Mutations in a nanobody designed against a Spartinivicinus head-tail joining protein

The target was the head-tail joining protein from Spartinivicinus, or possibly one domain of it.

Target sequence: MSFYESLAGTAVNLLQQFGTQTVLIRTTGEEFDPVTGRVTPGTTEQLKTNGVLTSFTKTTETALGGNIVAGDMLLVLSAEVEPLSTDKLLVNGEPWTIVRILPVNPAGTPISYKVQVRK

Starting nanobody, numbered sequentially along the chain: QVQLVESGGGLVQAGGTLKLSCAASGSISSFNIIAWYRQAPGKQRELVASIIGGVNLKYADSVKGRFTISKDNAENTLYLRMNSLKPEDTAVYYCKAIRILALPTEEYWGQGTQVTVSS

Structure prediction before any mutation:
Amino acid sequence: MSFYESLAGTAVNLLQQFGTQTVLIRTTGEEFDPVTGRVTPGTTEQLKTNGVLTSFTKTTETALGGNIVAGDMLLVLSAEVEPLSTDKLLVNGEPWTIVRILPVNPAGTPISYKVQVRK
Amino acid sequence: QVQLVESGGGLVQAGGTLKLSCAASGSISSFNIIAWYRQAPGKQRELVASIIGGVNLKYADSVKGRFTISKDNAENTLYLRMNSLKPEDTAVYYCKAIRILALPTEEYWGQGTQVTVSS
């Protein structure tokens, strides 16, 4: 087991122990026909994972490079599920919008995801 | 390196109150998870209470309604107020602080303070 795989395991365990239920609602296969204006419905699935809502650090604010609006939070997500910017997000059943995603994946090993979220 | 030092333990009669303190050598506002654990002789160390993401308070069922976790960022101190103490609360109490956003994840333990509740 590599050093980064051990770190990923530690992060997953801590997020399982201390995190709150987090659900990514993902729609795939949705298509728009520009000729007819018809939308083909996609398939929707719920991907359950764990996350911790927390305040931004100065380092994280710099790394995200985006606007931080009053009320925005930083969600630390388990690497068990990779978030997509188009996912709808529920944190302990409350809806949040994904603004930006910063993967924590040194040497290509996902440890966690830092996600800027907005209500 | 952050050092955590617990204090405030002692001998108390059942039904009594104690307030434990955990002084940190650095800023506690940078920790994503801060918690109290306890370990009775011959038993596994168990989570008692936690502050997650600076605002989310969680308690073990056995202490809910009797114990209150709090923190003071200016004093870099974590507290556990224990009311209505029972003999089964007798244990060494430890504070723990975690920076889950750090690489590697930083975990620090205190050395513990003894709480003894007599009948």

All structures and outcomes described here were computed, and none was measured in an experiment.

The first trial put serine in place of Glu107 in the binder's CDR3, and the variant ranked about level with the starting design, which remained the current lead. Glutamate had rested against target Leu14, whereas the shorter serine made no consistent contact. Binder Leu103 gained packing against target Pro106. The glutamate's contact appeared dispensable.

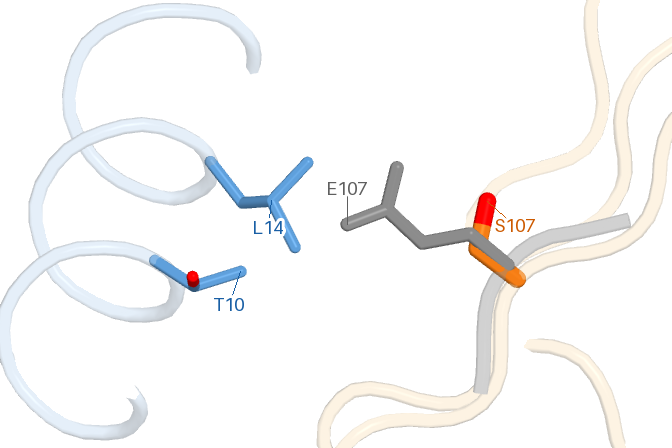
Serine in place of Glu107 near target Thr10 and Leu14, with the old side chain gray, the new one orange and target residues blue. Each close-up shows one of several predicted models, with close polar atoms joined by dashes; a bond that most other predictions lack is treated as absent in the text.

With proline in place of Ile100 in CDR3, the design ranked lower. Isoleucine had packed against target Leu15, and the variant could not be docked with confidence. Proline restricts the backbone and offers less hydrophobic reach, either of which may have disturbed the loop.

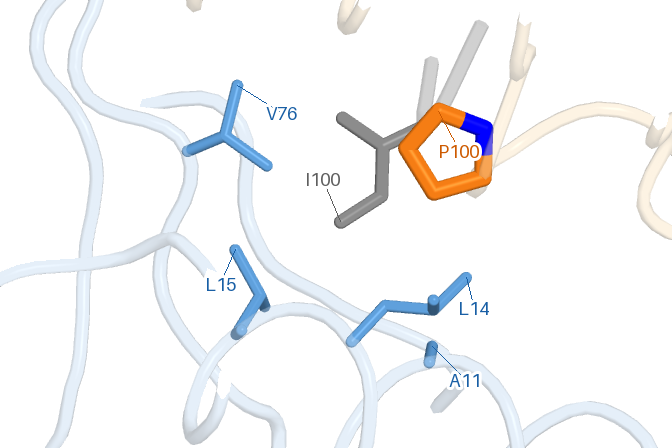
Proline in place of Ile100, with target Ala11, Leu14, Leu15 and Val76.

The third trial combined valine in place of Ile52 and methionine in place of Gly53, both in CDR2, with phenylalanine in place of Glu107. It ranked lower. Ile52 had packed against target Phe18 and Val52, and Gly53 had grazed the target strand from Val52 to Thr54. No reliable complex emerged, and no single mutation could be blamed.

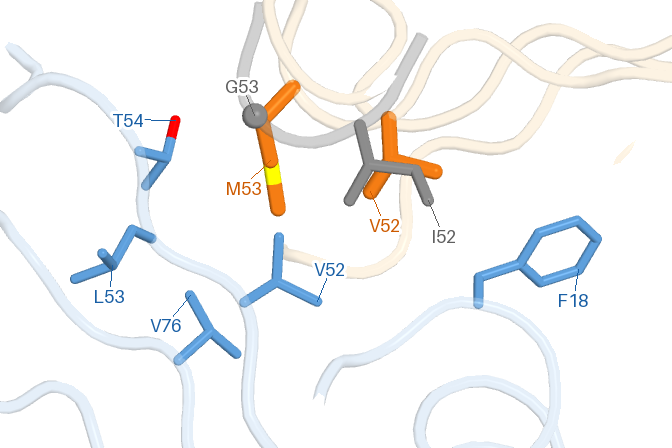
Methionine in place of Gly53 and valine in place of Ile52, with target Phe18, Val52, Leu53 and Thr54.

Isoleucine in place of Leu103 in CDR3 left the ranking essentially unchanged and was not kept. Both isomers packed against target Val104, suggesting that this contact tolerated either branching pattern.

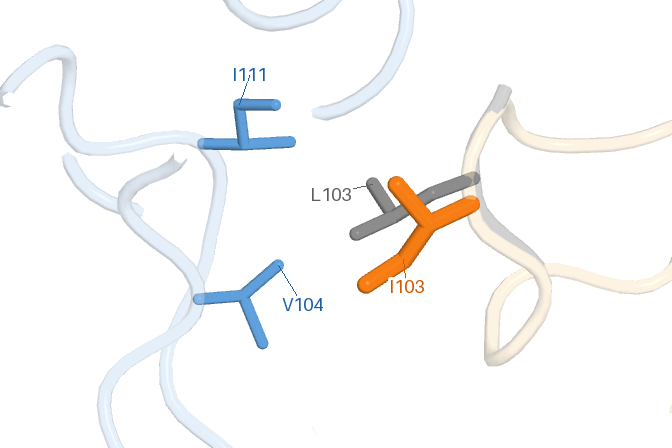
Isoleucine in place of Leu103, with target Val104 and Ile111.

Threonine in place of Val55 in CDR2 ranked far higher and became the current lead. Neither residue touched the target consistently, so the contacts did not explain the gain. Exchanging a methyl group for a hydroxyl may have acted indirectly, through the loop's conformation.

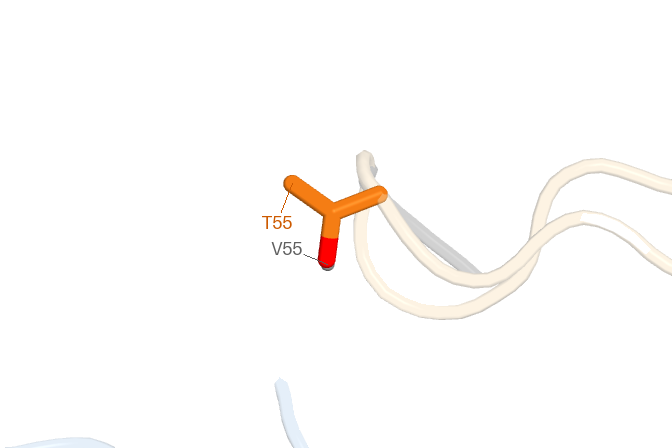
Threonine in place of Val55, with no target residue close enough to be drawn.

The sixth trial introduced phenylalanine in place of Asn32 in CDR1, with leucine in place of Ile100 and isoleucine in place of Thr105 in CDR3. The combination ranked lower. Phe32 packed against target Val52, Thr54 and Val76 but gave up asparagine's hydrogen bond to Thr54. Leu100 traded target Val76 for Ala11, and Ile105 moved from target Leu14 to Leu7, Thr10 and Ala11. Meanwhile, binder Leu101 lost target Leu74 and Lys114, and binder Pro104 lost target Leu7. The added hydrophobic surface apparently did not offset these losses.

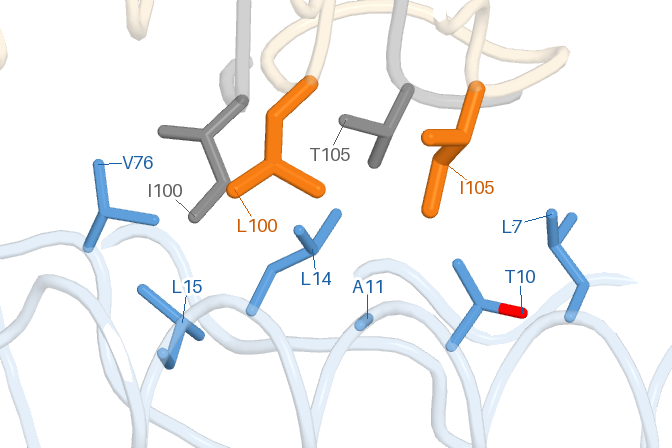
Leucine in place of Ile100 and isoleucine in place of Thr105, with target Leu7, Thr10, Ala11, Leu14, Leu15 and Val76.

Serine in place of Asn32 ranked far lower. The asparagine had hydrogen-bonded to target Thr54, and the variant had no dependable binding position. Although also polar, serine may have been too short to preserve that interaction.

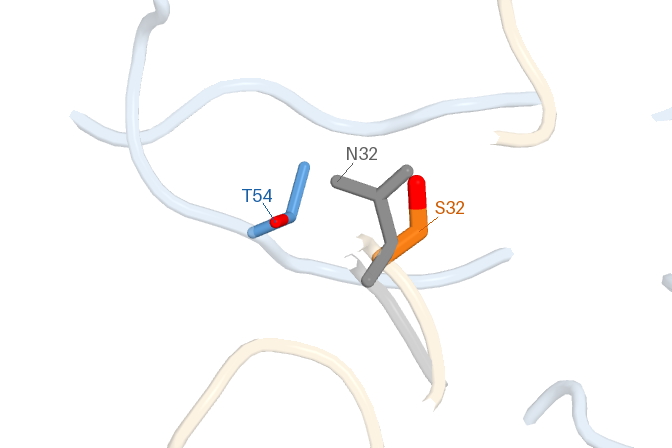
Serine in place of Asn32, with target Thr54.

With tyrosine in place of Ile33 in CDR1, the design ranked far lower. Isoleucine had packed against target Phe18, and no convincing complex formed with tyrosine. Binder Leu47, Ser50, Ile52 and Ile98 also surrounded Phe18, so there was probably little room for another ring.

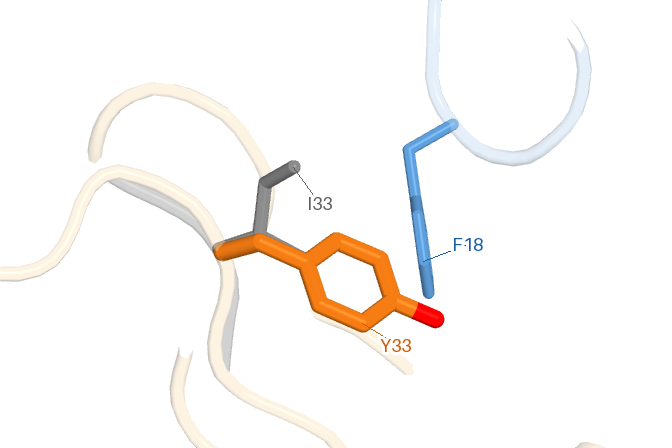
Tyrosine in place of Ile33, overlaid on the earlier design's pose, with target Phe18.

Isoleucine in place of Thr105, now tested alone, ranked higher and was carried forward. It retained threonine's contact with target Leu14 and added Ala11. A branched, wholly nonpolar side chain plausibly suited this greasy helical face. The result also suggested that the sixth trial's loss involved its other mutations.

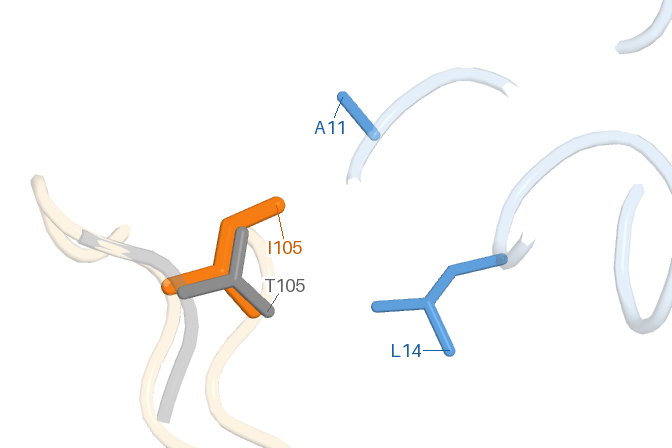
Isoleucine in place of Thr105, with target Ala11 and Leu14.

In the tenth trial, histidine in place of Gly53 ranked lower. Glycine had only brushed target Leu53 and Thr54, while histidine made backbone hydrogen bonds to target Thr54 and Ser55 and packed against Ser55. Binder Tyr37 and Thr55 also gained packing, against target Gln17 and Leu53 respectively. However, binder Asn32 lost its hydrogen bond to target Thr54, so the new interactions may have displaced a more useful arrangement.

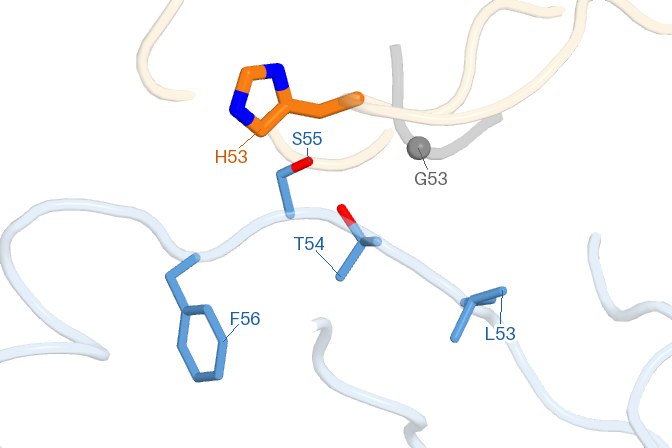
Histidine in place of Gly53, with target Leu53, Thr54, Ser55 and Phe56.

Phenylalanine in place of Ile33, glutamate in place of Gly53 and tyrosine in place of Ile105 together ranked far lower. The original residues had met target Phe18, the Leu53–Thr54 strand, and Ala11 and Leu14, respectively. The variant's placement was uncertain. All three side chains had grown, making crowding plausible, though their effects could not be separated.

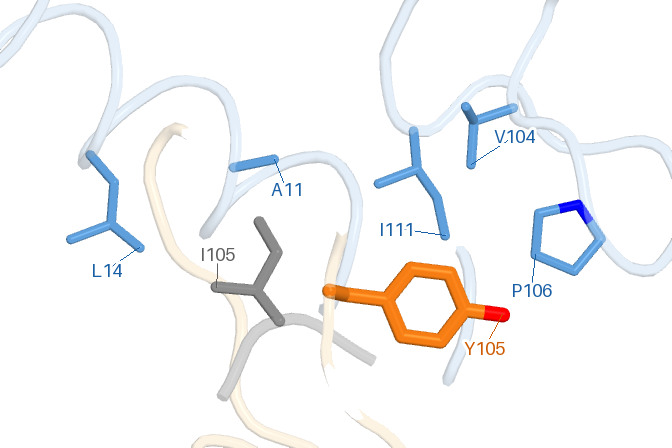
Tyrosine in place of Ile105, with target Ala11, Leu14, Val104, Pro106 and Ile111.

The twelfth trial placed aspartate in place of Ser30 in CDR1, with tyrosine in place of Leu103 and aspartate in place of Pro104 in CDR3. This design ranked higher and became the current lead. Asp30 grazed target Thr57, where serine had made no lasting contact. Tyr103 kept target Val104 but lost Pro106, and Asp104 only skimmed target Phe3 and Leu7, whereas proline had packed against Leu7.

The binder also shifted. Its Asn32 exchanged the earlier hydrogen bond for one from its backbone to target Thr54, packed against that residue, and bonded to the backbone of target Ser55. Binder Ile52 lost target Val52, and binder Ile100 lost target Leu15. The gain may have come from this repositioning, but no one mutation could be credited.

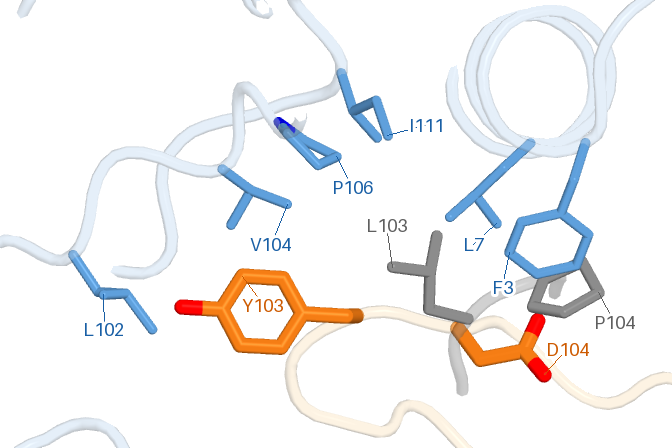
Tyrosine in place of Leu103 and aspartate in place of Pro104, with target Phe3, Leu7, Leu102, Val104 and Pro106.

Threonine in place of Ile98 in CDR3 ranked lower. Isoleucine had spanned target Leu14 and Phe18, but threonine merely brushed Leu14. The binder moved, gaining contacts through Ile52 and Ile100 while its Asn32 lost target Thr54 and Ser55. The smaller, polar residue probably filled this hydrophobic site poorly.

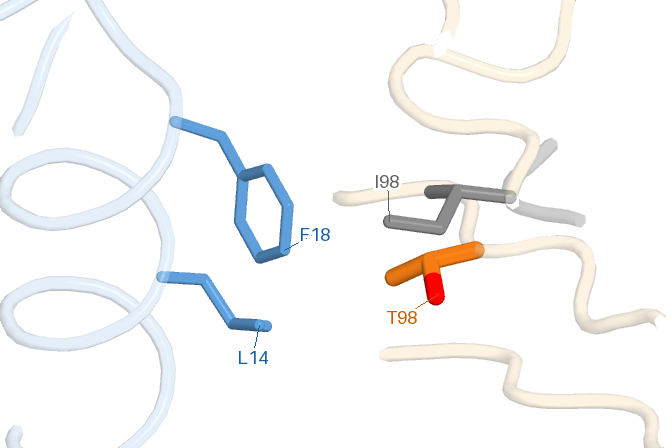
Threonine in place of Ile98, with target Leu14 and Phe18.

With alanine in place of Asn32, valine in place of Ile33 and phenylalanine in place of Ile98, the design ranked far lower. Val33 and Phe98 kept their predecessors' packing partners, but Ala32 lost the bonds to target Thr54 and Ser55 and only grazed Val52. As the binder shifted, its Ile100 and Ala102 lost backbone hydrogen bonds to target Thr57 and Lys114, respectively. These polar losses may have outweighed the packing gained elsewhere.

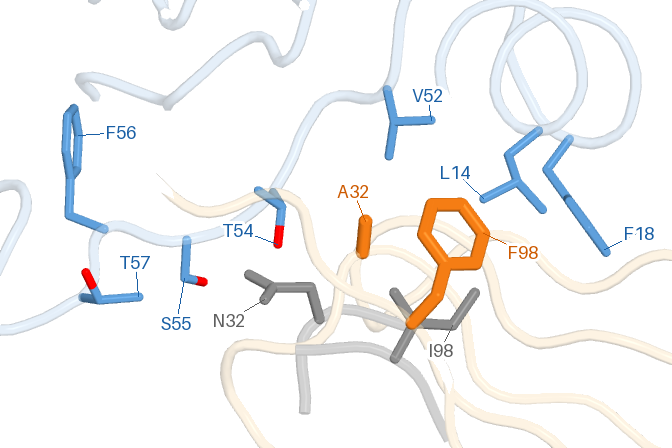
Alanine in place of Asn32 and phenylalanine in place of Ile98, with target Leu14, Phe18, Val52, Thr54 and Ser55.

Leucine in place of Asp104 ranked far lower. Aspartate had lightly touched target Phe3 and Leu7, and leucine, despite being hydrophobic, only skimmed Leu7. The binder moved, its Ile52 regaining target Val52 and its Asn32 losing target Thr54 and Ser55. Position 104 thus seemed to influence the overall docking.

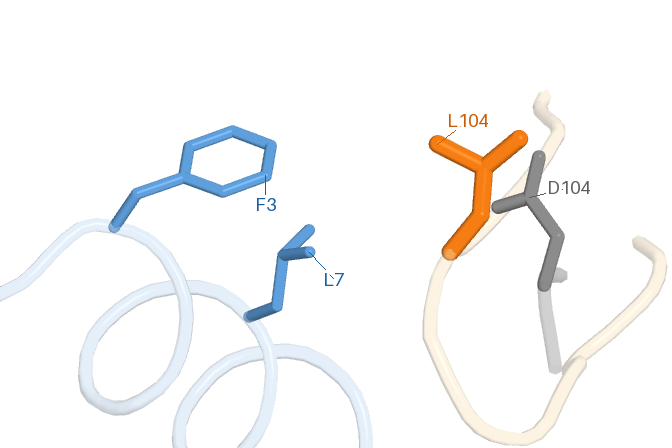
Leucine in place of Asp104, with target Phe3 and Leu7.

The design with phenylalanine in place of Asp104 ranked lower. The ring made only glancing contact with target Leu7 and Ile111. Binder Ile52 and Ile100 gained contacts in a shifted pose, but binder Asn32 again lost its hold on target Thr54 and Ser55, which may explain the decline.

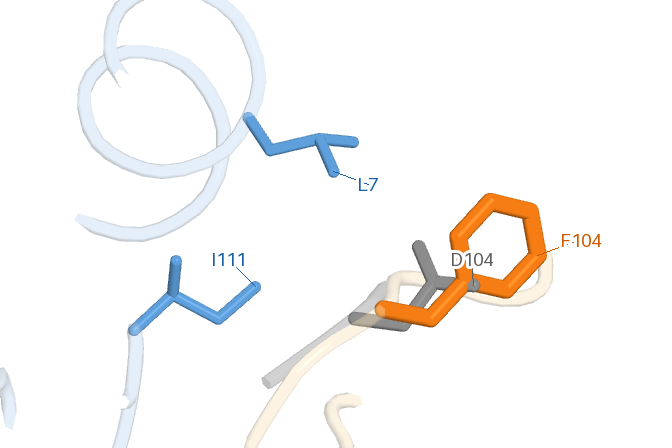
Phenylalanine in place of Asp104, with the old binder overlaid on the new pose, near target Leu7 and Ile111.

The seventeenth trial combined serine in place of Thr55 with aspartate in place of Ala102 and leucine in place of Tyr103, and ranked far lower. Position 55 still had no regular target contact. In CDR3, Asp102 formed a salt bridge with target Lys114 instead of alanine's backbone hydrogen bonds to target Thr59 and Lys114, and Leu103 packed against target Pro106 rather than Val104. Binder Asn32 also lost its contacts. The charge pair evidently did not rescue this combination.

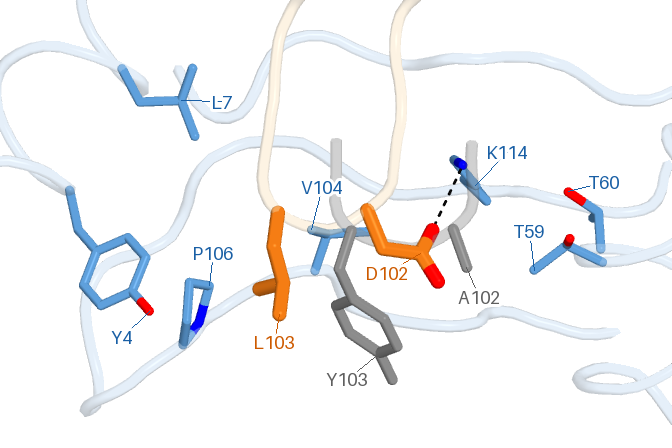
Aspartate in place of Ala102 and leucine in place of Tyr103, with target Thr59, Val104, Pro106 and Lys114.

Proline in place of Asn32, valine in place of Leu101 and arginine in place of Tyr103 ranked about the same as the current lead and were not adopted. Pro32 packed against target Thr54 without asparagine's hydrogen bonds. In CDR3, Val101 lost leucine's backbone bond to target Lys114 and only brushed Val104. Arg103 left target Val104, hydrogen-bonded to target Tyr4, and packed against Tyr4 and Pro106. In the shifted complex, binder Tyr37 lost target Gln17 and binder Ile98 lost target Phe18. The new contacts may have compensated, and Asn32 was not indispensable in this setting.

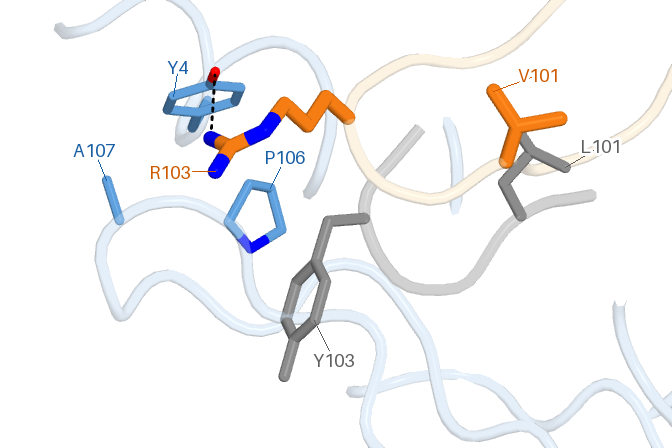
Arginine in place of Tyr103 and valine in place of Leu101, with the old binder overlaid on the new pose, near target Tyr4, Pro106 and Ala107.

Tryptophan in place of Asp104 ranked lower. It packed against target Phe3 and Leu7, which aspartate had only grazed, and binder Asp30, Ile52 and Ile100 gained packing as well. Yet the binder shifted and its Asn32 lost target Thr54 and Ser55, as with leucine and phenylalanine. Better local packing seemed not to repay that change.

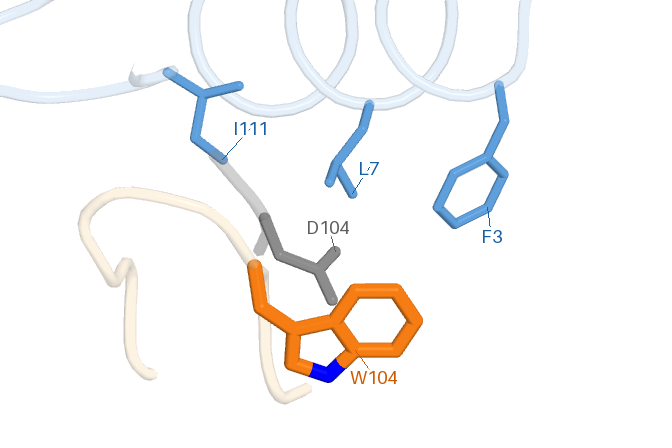
Tryptophan in place of Asp104, with the old binder overlaid on the new pose, near target Phe3, Leu7 and Ile111.

The best design overall came from the twelfth trial and carried the mutations to Asp30, Thr55, Tyr103, Asp104 and Ile105. It ranked far higher than the starting nanobody, and its interface was predicted with confidence.

Final sequence: QVQLVESGGGLVQAGGTLKLSCAASGSISDFNIIAWYRQAPGKQRELVASIIGGTNLKYADSVKGRFTISKDNAENTLYLRMNSLKPEDTAVYYCKAIRILAYDIEEYWGQGTQVTVSS

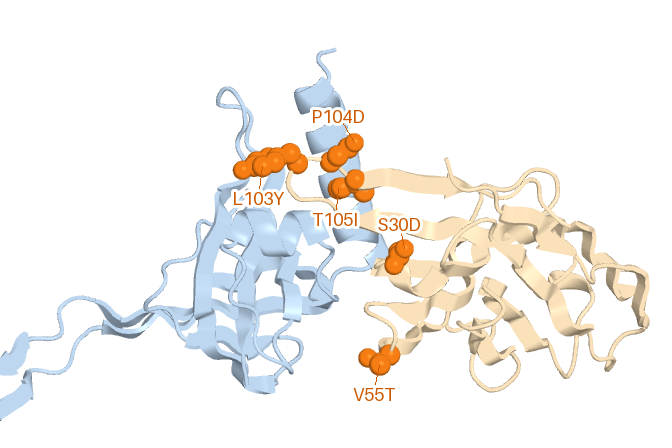
The final complex, with the target pale blue, the binder pale orange and side chains that differ from the start as orange spheres.

The predictions favored aliphatic side chains against the target's hydrophobic helical face. Binder Ile33, Leu47, Ser50, Ile52 and Ile98 surrounded target Phe18, Ile98 and Ile100 covered target Leu14, and Ile105 met target Leu7, Thr10 and Ala11. At the edges, binder Tyr37 hydrogen-bonded to target Gln17 and binder Tyr103 packed against target Val104. Polar anchoring came from binder Asn32 at target Thr54 and Ser55, and from the backbone of binder residues 100 to 102 at target Thr57, Thr59 and Lys114. The predictions also preferred threonine to valine at binder position 55, and aspartate to large hydrophobic residues at 104, although neither made firm contact.

They disfavored an aromatic ring at binder position 33, a side chain in place of Gly53, serine at 32, threonine at 98 and proline at 100, with the evidence clearest where the mutation was tested alone. Extra packing or a new salt bridge generally did not improve predicted binding when existing hydrogen bonds to the target were lost along the way.